Engineer: The target is a DUF3764 domain-containing protein from an unclassified Synechococcus. The site is mostly helical, with an adjoining loop and strand.

Target sequence: MSVLVMTVTTVITLKINVPFSEWVKSFDSDLGAQRHAEFGIKPLYRGVSKADRSKIVVIHQAPEGAADAFIQKYGEWISSHGVDLSTAEVGEWLEE

Starting antibody Fv: VH: QVQLVQSGAEVKKPGSSVKVSCKTSGGPLRYLGVNWVRQAPGQGPEWMGRVLLNLGLPNYAQKFQGRITITADKSTSTAYMELSSLTSEDTAIYYCARSPGGSYFYELHYWGQGTLVTVSS VL: QSVLTQPPSASGTPGQRVTISCSGSSSNIGRNRVNWYQHLPGTAPKLLMSSNNKRPSGVPARFSGSKSGTSASLAISGLRSEDEADYYCASWDDSLDAAVFGGGTKLTVL

Predicted structure:
């Protein structure tokens, strides 16, 4: 029996050391989609800062804590595509 | 400078458990991983798992699942690795290790001094 | 048995160039970055090479790394007696969900 957890909107900002167009290939890939789905993560948005082309934002709908668990498991893959995980800022938001 | 300071050597009997501590500087990084690696005599290093120090979130190598528990105490910036059901094959030097910024979970810049665990009757 | 395969030993004379190979698979080196560690007896391992070919601060330029396909190589030019040590390659393995290491190469400086 699985434990039911709250669905949240997760906003993540990160720095990348590759062009956004290169990073997005991994984020949009079939492998990326499979790995997100493993954690119940539904990507809602991905973007790059107008003011700073090295800063990206990702917005998910996901179970509470899923983004951290995903990054724990797949951090090598994430960082291999140019993400500096030391710059990560993560917030979980409730609708209402 | 980042330092990792481990608890002292232990001698254990087969079937018992060992818990090794690793105190390090914490800091605000969300994905600050403390990794556990052991090395038995005449063998290469073996990754056992890690914990995200500030979240208490562990990840275990499949080989050790069921016998290993890795925890963290954020207030003391200390990680713990407990290995149960010990056999003589668990005799090894146990290290904790981490990266400086959490950018890699396996790029281990900083290592503890090692903790010798000897399992014998 | 180690997931990554290294020759168990290597040797050279001072001033020579030696290489140490590391053979893996598509689930580790083929997809993921390679790190190298130097291990001197009585000390903890030291990160020698990161991200295939990046030298951490304090590592001499005579150390270099490369990766091709499912294999990696560490090269040491201008070999010195202090380079005598054990050398280990490491990578993440996507099938095992674990970091994996080579069995090690004992480098002897003759």
């Amino acid at each position: 029996m699985s434990v039911l957890v709250m669905t949240v909107t997760t906003v993540i900002t990160l720095k990348i050391n590759v062009p956004f167009s290169e990073w997005v290939k991994s984020f949009d890939s079939d492998l990326g989609a499979q790995r997100h789905a493993e954690f119940g993560i539904k990507p809602l948005y991905r973007g790059v800062s107008k003011a700073d082309r090295s800063k990206i934002v990702v917005i998910h709908q996901a179970p509470e804590g899923a983004a951290d668990a995903f990054i724990q498991k797949y951090g090598e893959w994430i960082s291999s595509h140019g993400v500096d995980l030391s710059t990560a800022e993560v917030g979980e938001w409730l609708e209402e | 400078q980042v330092q990792l300071v481990q608890s002292g050597a232990e001698v254990k009997k087969p079937g018992s458990s060992v818990k090794v501590s690793c105190k390090t500087s914490g800091g605000p990084l969300r994905y600050l991983g403390v990794n556990w690696v052991r090395q038995a005599p005449g063998q290469g290093p073996e990754w056992m798992g890690r914990v995200l120090l500030n979240l208490g979130l562990p990840n275990y190598a499949q080989k050790f699942q069921g016998r290993i528990t890795i925890t963290a105490d954020k207030s003391t910036s200390t990680a713990y690795m407990e290995l149960s059901s010990l056999t003589s094959e668990d005799t090894a030097i146990y290290y904790c290790a981490r990266s400086p910024g959490g950018s890699y979970f396996y790029e281990l810049h900083y290592w503890g001094q090692g903790t010798l665990v000897t399992v014998s009757s | 048995q180690s997931v990554l395969t290294q020759p168990p030993s290597a040797s050279g004379t001072p001033g020579q160039r030696v290489t140490i190979s590391c053979s893996g698979s598509s689930s580790n080196i083929g997809r993921n970055r390679v790190n190298w560690y130097q291990h001197l007896p009585g000390t903890a391992p030291k990160l020698l090479m990161s991200s295939n070919n990046k030298r951490p601060s304090g590592v001499p330029a005579r150390f270099s790394g490369s990766k091709s396909g499912t294999s990696a190589s560490l090269a040491i030019s201008g070999l010195r007696s202090e380079d005598e040590a054990d050398y280990y390659c490491a990578s993440w393995d996507d099938s095992l969900d674990a970091a994996v290491f080579g069995g090690g190469t004992k480098l002897t400086v003759l």

Analyst: All structures and binding effects here are computed predictions, not measurements. Numbering is sequential along each chain. Antibody residues are marked heavy or light, and the rest belong to the target.

Engineer: What happens with heavy Arg30Ile, heavy Leu55Glu and light Asp94Trp?

Analyst: The design ranks far worse and cannot be placed reliably. It gives up salt bridges from heavy Arg30 to target Asp68 and light Asp94 to target Arg35. Heavy Leu55 also rests against Asp68, which may repel a glutamate there.

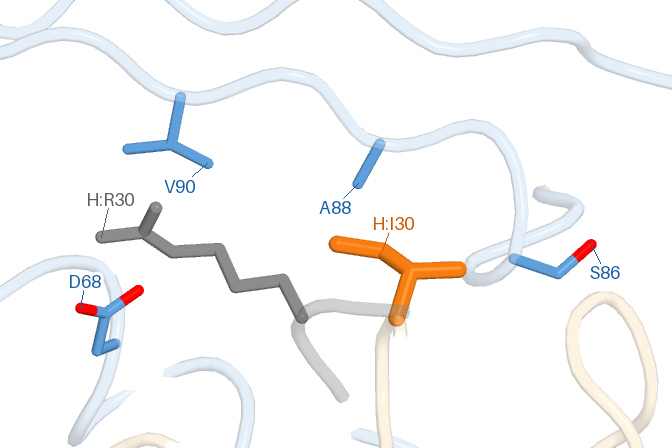
Heavy Arg30Ile on the earlier pose near target Asp68 and Val90, with the old side chain gray, the new orange and target residues blue. The close-ups each come from a single predicted structure, whose polar contacts are dashed; only those that persist from model to model count as bonds in the text.

Engineer: And heavy Leu52Phe alone?

Analyst: It ranks better and becomes the best design so far. Leucine touches target Gln72, while the larger ring also reaches Ile71, probably improving hydrophobic packing. Heavy Ser103 gains a hydrogen bond to the Val83 backbone.

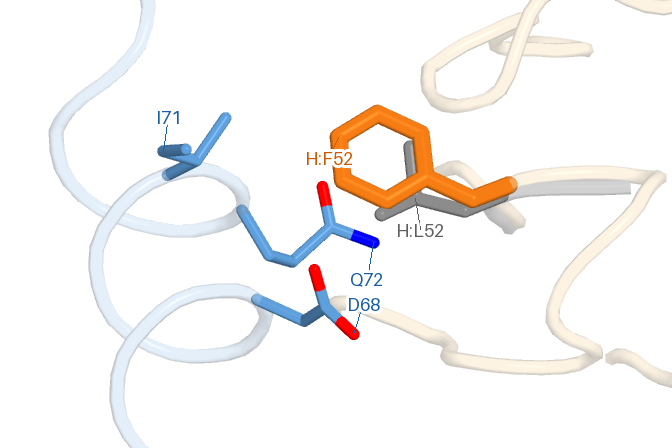
Heavy Leu52Phe with target Ile71 and Gln72.

Engineer: What about adding heavy Val51Leu and light Trp92Val?

Analyst: The predicted effect is strongly negative. Light Trp92 lies against target Glu76, which the smaller valine hardly reaches. Heavy position 51 loses its faint Gln72 contact, and heavy Arg50 and Leu57 each lose a hydrogen bond there, suggesting a disturbed CDR-H2.

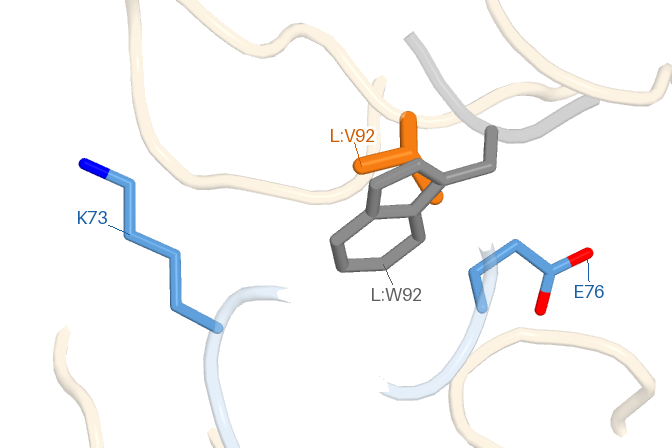
Light Trp92Val with target Lys73 and Glu76.

Engineer: The next round combines heavy Tyr31Phe, Gly102Arg and Phe105Leu.

Analyst: By the model, it is much less likely to bind, and its placement is uncertain. Heavy position 31 loses the hydroxyl that bonds to target Asp68, arginine adds bulk near Ser86, and leucine replaces a ring lying against Ile71, Gly75 and Leu85. Their effects cannot be separated.

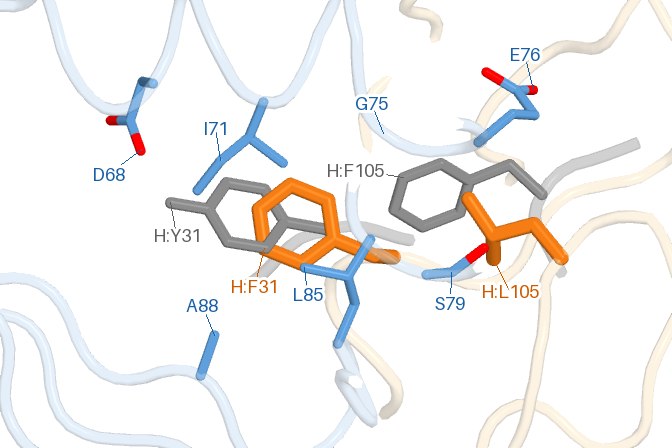
Heavy Phe105Leu and Tyr31Phe with target Asp68, Ile71 and Leu85.

Engineer: How do heavy Gly102Ala and light Asp97Glu fare?

Analyst: They rank about the same and are not kept. Glutamate preserves the charge and the salt bridge to target Lys73, while alanine only grazes Ser86. Heavy Ser103 loses its bond to Val83.

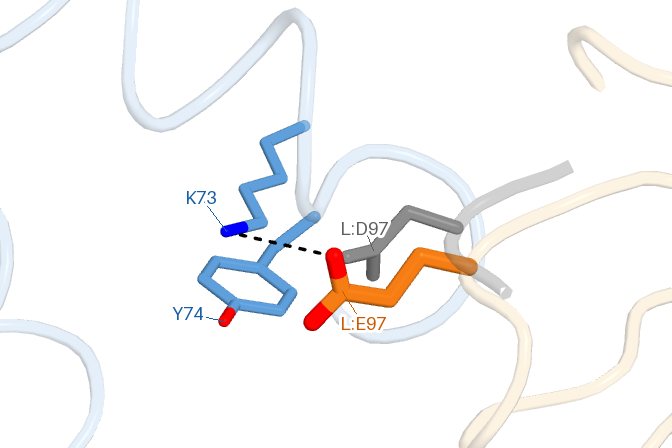
Light Asp97Glu with target Lys73 and Tyr74.

Engineer: And heavy Tyr31Thr, heavy Leu55Val and light Asp94Glu?

Analyst: They are predicted to be very damaging, leaving no dependable pose. Both heavy mutations shorten side chains that meet target Asp68, plausibly loosening that patch. Glutamate keeps the charge suited to Arg35, but whether it pairs is unknown.

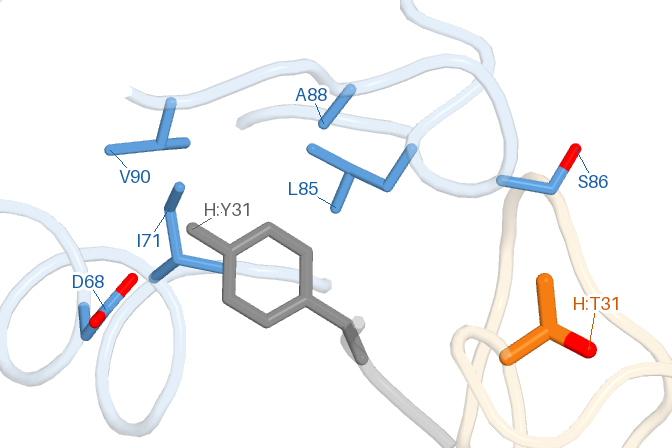
Heavy Tyr31Thr on the earlier pose near target Asp68, Ile71 and Ala88.

Engineer: What of heavy Arg50Leu with light Asp94His?

Analyst: That pair ranks far worse, with no reliable placement. In the best design so far, heavy Arg50 hydrogen-bonds to target Gln72 and pairs with Glu76, and leucine's side chain can do neither. Histidine also removes the negative charge facing Arg35.

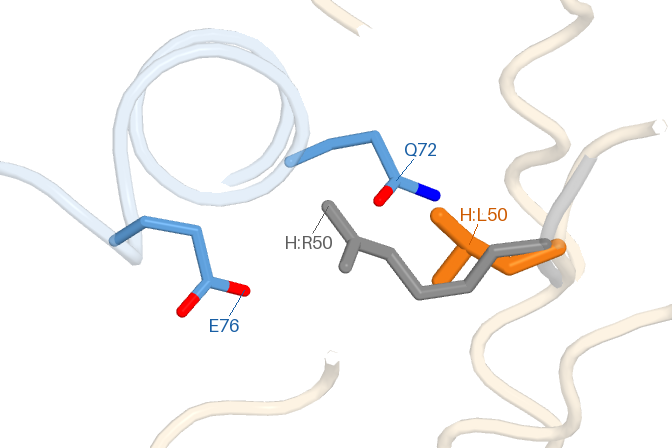
Heavy Arg50Leu on the earlier pose near target Gln72 and Glu76.

Engineer: Next come heavy Arg30Asn, Ser103Ala and Tyr104Arg.

Analyst: A much weaker binder is expected. Asparagine trades the salt bridge with target Asp68 for a bond to the Ala88 backbone. Heavy position 103 loses its bonds to Ser79 and Val83, and the pose moves, with the new arginine against Ser79.

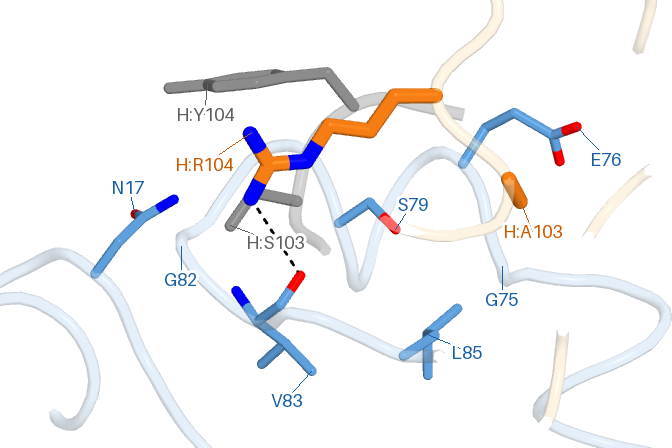
Heavy Ser103Ala and Tyr104Arg near target Glu76, Ser79 and Val83, with the old binder on the new pose.

Engineer: What does heavy Tyr31Gly do alone?

Analyst: It ranks far worse, and no trustworthy pose emerges. This CDR-H1 tyrosine hydrogen-bonds to target Asp68 and nestles against Ile71 and Ala88. Glycine removes the whole side chain, which suggests that it serves as an anchor.

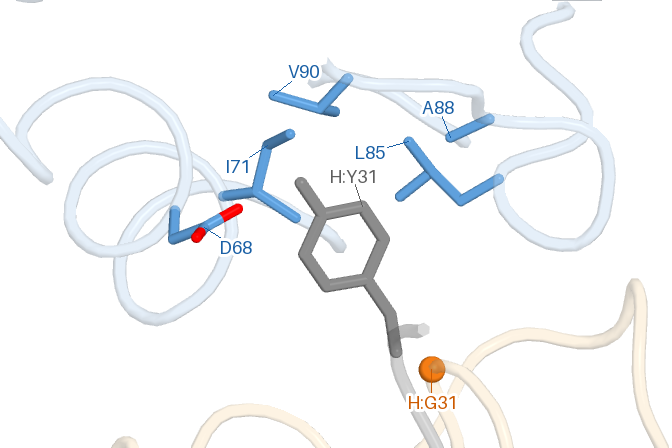
Heavy Tyr31Gly on the earlier pose near target Asp68, Ile71 and Ala88.

Engineer: And light Arg31Gly with light Asp97Asn?

Analyst: The predicted effect is positive, and both carry forward. Asparagine stays against target Lys73 without the salt bridge, light Trp92 gains a bond to the Lys73 backbone, and light Asn32 meets Glu76. Light position 31 has no lasting contact before or after. Its arginine sits near Arg35 in the starting design, so reduced repulsion is possible, but neither mutation is isolated.

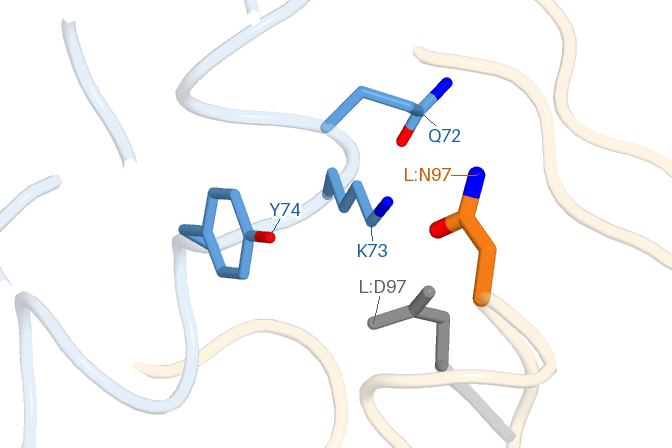
Light Asp97Asn with target Gln72, Lys73 and Tyr74.

Engineer: How about heavy Gly33Ala and Gly101Asn?

Analyst: The design ranks worse. Alanine makes no stable contact, asparagine fits more closely against target Ser86, and heavy Ser103 gains a bond to Asp84, so the contacts do not explain it. The loops may need glycine's flexibility.

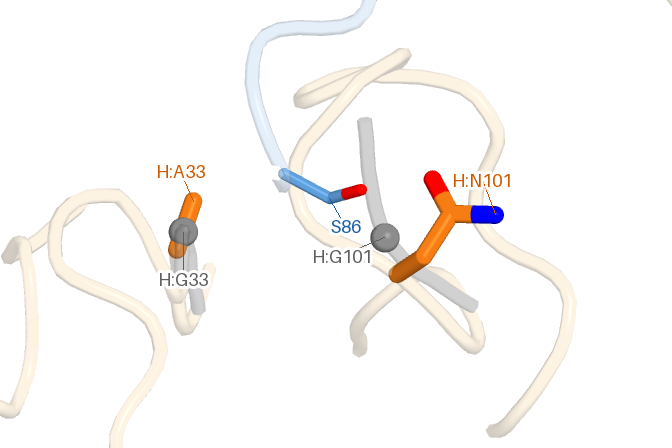
Heavy Gly101Asn and Gly33Ala with target Ser86.

Engineer: This round pairs heavy Phe52Tyr with light Arg33Lys.

Analyst: Binding is much less likely, by the model. Tyrosine keeps target Gln72 but loses Ile71. Lysine, despite its matching charge, loses arginine's salt bridge to Glu76, bond to Ser79 and contact with Ser80. Both swaps are conservative, yet the antibody shifts.

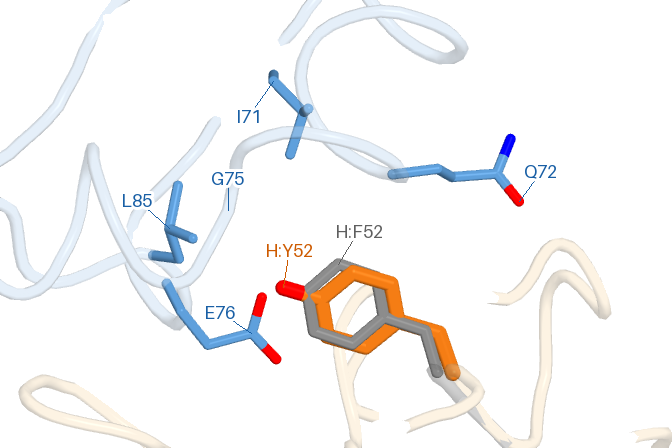
Heavy Phe52Tyr near target Ile71 and Gln72, with the old binder on the new pose.

Engineer: And heavy Phe52Thr with heavy Gly101Leu?

Analyst: They rank far worse. Threonine loses target Ile71 and only brushes Gln72, which also loses contacts from heavy Arg50 and Asn59. Leucine, like glycine, just grazes Ser86, apparently offering no compensation.

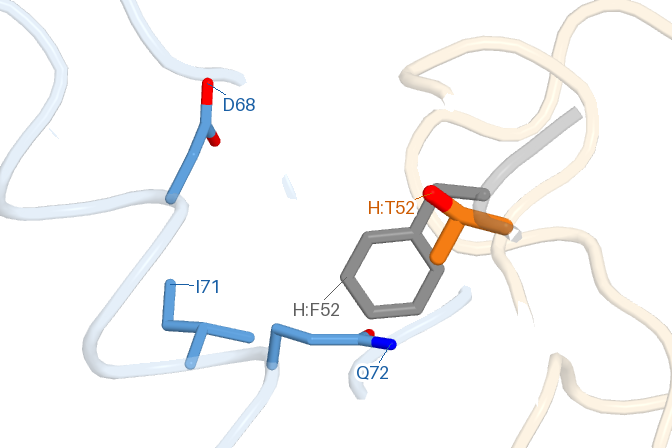
Heavy Phe52Thr with target Ile71 and Gln72.

Engineer: What about heavy Ser99His, Phe105Leu and Tyr106Thr, all in CDR-H3?

Analyst: They are predicted to be advantageous and join the best design so far. Where tyrosine leans on target Glu76, threonine hydrogen-bonds to it through both side chain and backbone. Heavy Phe105 has no persistent contact by this stage, whereas leucine's backbone also bonds to Glu76. Heavy position 99 stays off the target. Smaller residues may let the loop settle around the carboxylate, though the credit belongs to the set.

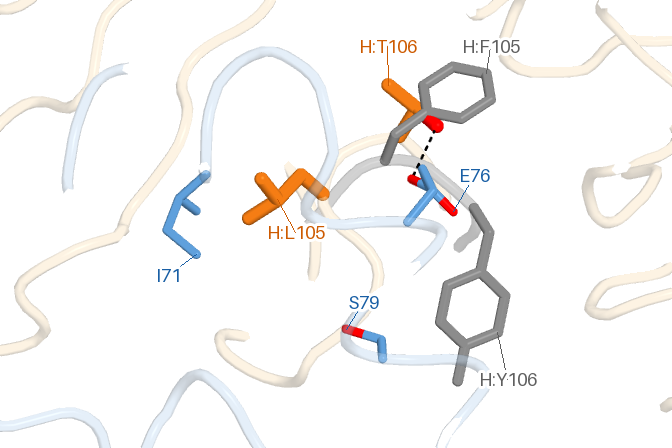
Heavy Phe105Leu and Tyr106Thr with target Ile71, Glu76 and Ser79.

Engineer: From there, what do heavy Ser103Val and Leu105Arg do?

Analyst: Their predicted effect is sharply negative. Valine touches target Gly75 and Leu85 but loses serine's bonds to Ser79, Val83, Asp84 and Leu85. Arginine bonds to the Gln72 and Lys73 backbones, while heavy positions 105 and 106 lose their bonds to Glu76. The new contacts seem a poor exchange for that network.

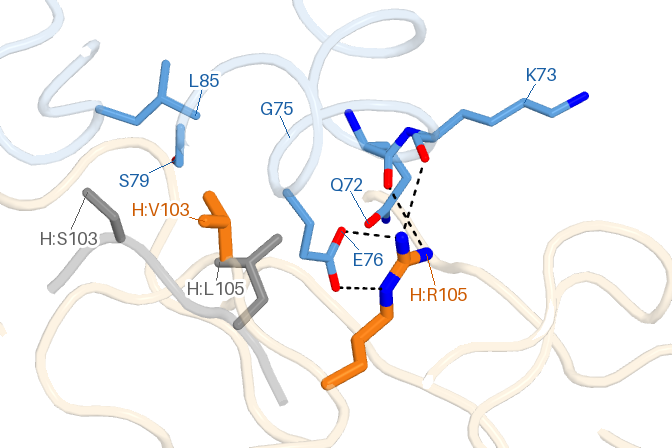
Heavy Ser103Val and Leu105Arg near target Gln72, Glu76 and Leu85, with the old binder on the new pose.

Engineer: And heavy Arg50His by itself?

Analyst: It is expected to be a weaker binder. The shorter histidine still bonds to target Gln72 but misses its backbone. Heavy Phe52 loses Ile71 and heavy Thr106 loses its backbone bond to Glu76, so arginine may help seat its neighbors.

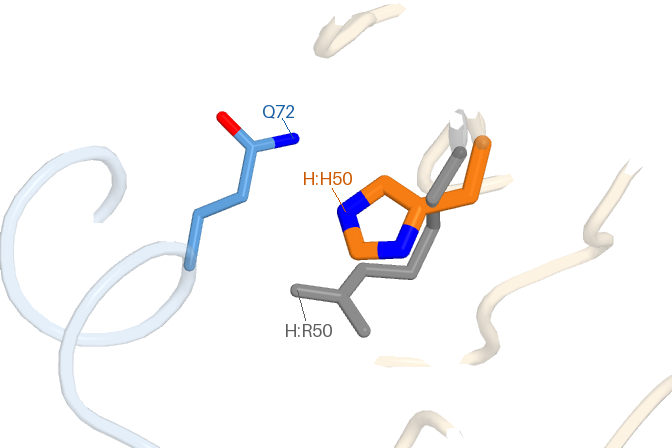
Heavy Arg50His with target Gln72.

Engineer: How does heavy Tyr31Gln fare?

Analyst: It ranks far worse, with the pose unresolved. Glutamine can form hydrogen bonds but lacks the ring that covers target Asp68, Ile71 and Ala88, so polarity alone appears insufficient.

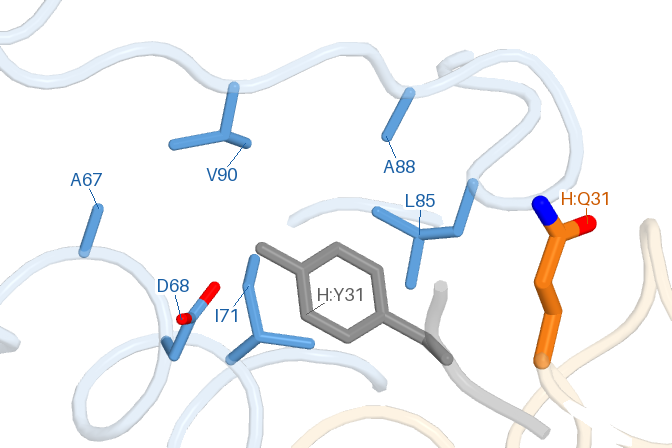
Heavy Tyr31Gln on the earlier pose near target Asp68, Ile71 and Ala88.

Engineer: What about heavy Leu29His, Phe52Ser and Pro58Gly?

Analyst: Together they are predicted to be damaging. Histidine keeps target Ser86, adding a bond to its backbone and contact with Leu85. Serine bonds to Gln72 but surrenders the ring's packing, and heavy Arg50 loses a Gln72 bond. Glycine, like proline, scarcely meets Gln72 and may loosen the loop.

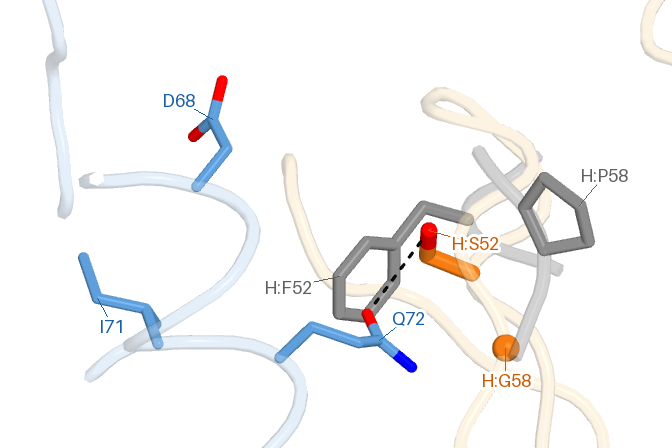
Heavy Phe52Ser and Pro58Gly with target Asp68, Ile71 and Gln72.

Engineer: Which design is best overall?

Analyst: The one carrying heavy Leu52Phe, Ser99His, Phe105Leu and Tyr106Thr, plus light Arg31Gly and Asp97Asn. It ranks far better than the start, with a confidently predicted interface.

Final sequence: VH: QVQLVQSGAEVKKPGSSVKVSCKTSGGPLRYLGVNWVRQAPGQGPEWMGRVFLNLGLPNYAQKFQGRITITADKSTSTAYMELSSLTSEDTAIYYCARHPGGSYLTELHYWGQGTLVTVSS VL: QSVLTQPPSASGTPGQRVTISCSGSSSNIGGNRVNWYQHLPGTAPKLLMSSNNKRPSGVPARFSGSKSGTSASLAISGLRSEDEADYYCASWDDSLNAAVFGGGTKLTVL

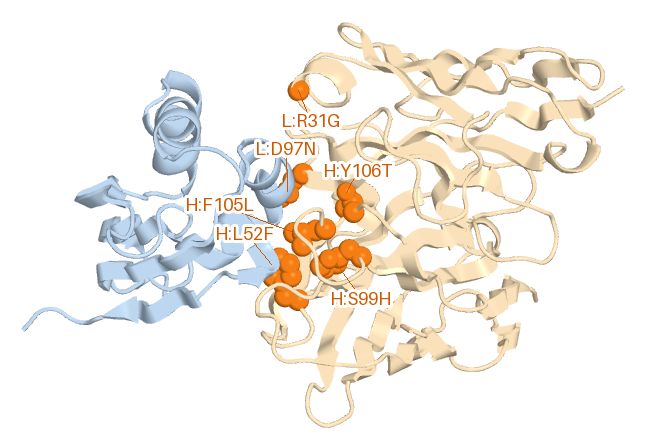
The final complex, with the target pale blue, the binder pale orange and side chains that differ from the start as orange spheres.

Engineer: So what does this target want from a binder?

Analyst: The predictions favor heavy Tyr31 offering a ring and hydroxyl around target Asp68, heavy Phe52 covering Ile71 and Gln72, and heavy Arg50 bonding to Gln72. Single mutations support those choices.

Combined mutations suggest small hydroxyl-bearing residues in CDR-H3, with heavy Ser103 facing the Val83 to Leu85 stretch and heavy Thr106 facing Glu76. They also favor a broad ring at light Trp92 and, less certainly, the charges of heavy Arg30, light Arg33 and light Asp94. The salt bridge to Lys73 appears dispensable.

The predictions argue against shrinking the aromatic residues at heavy 31 and 52, or trading the hydrogen bonds of heavy Ser103 for hydrophobic contact.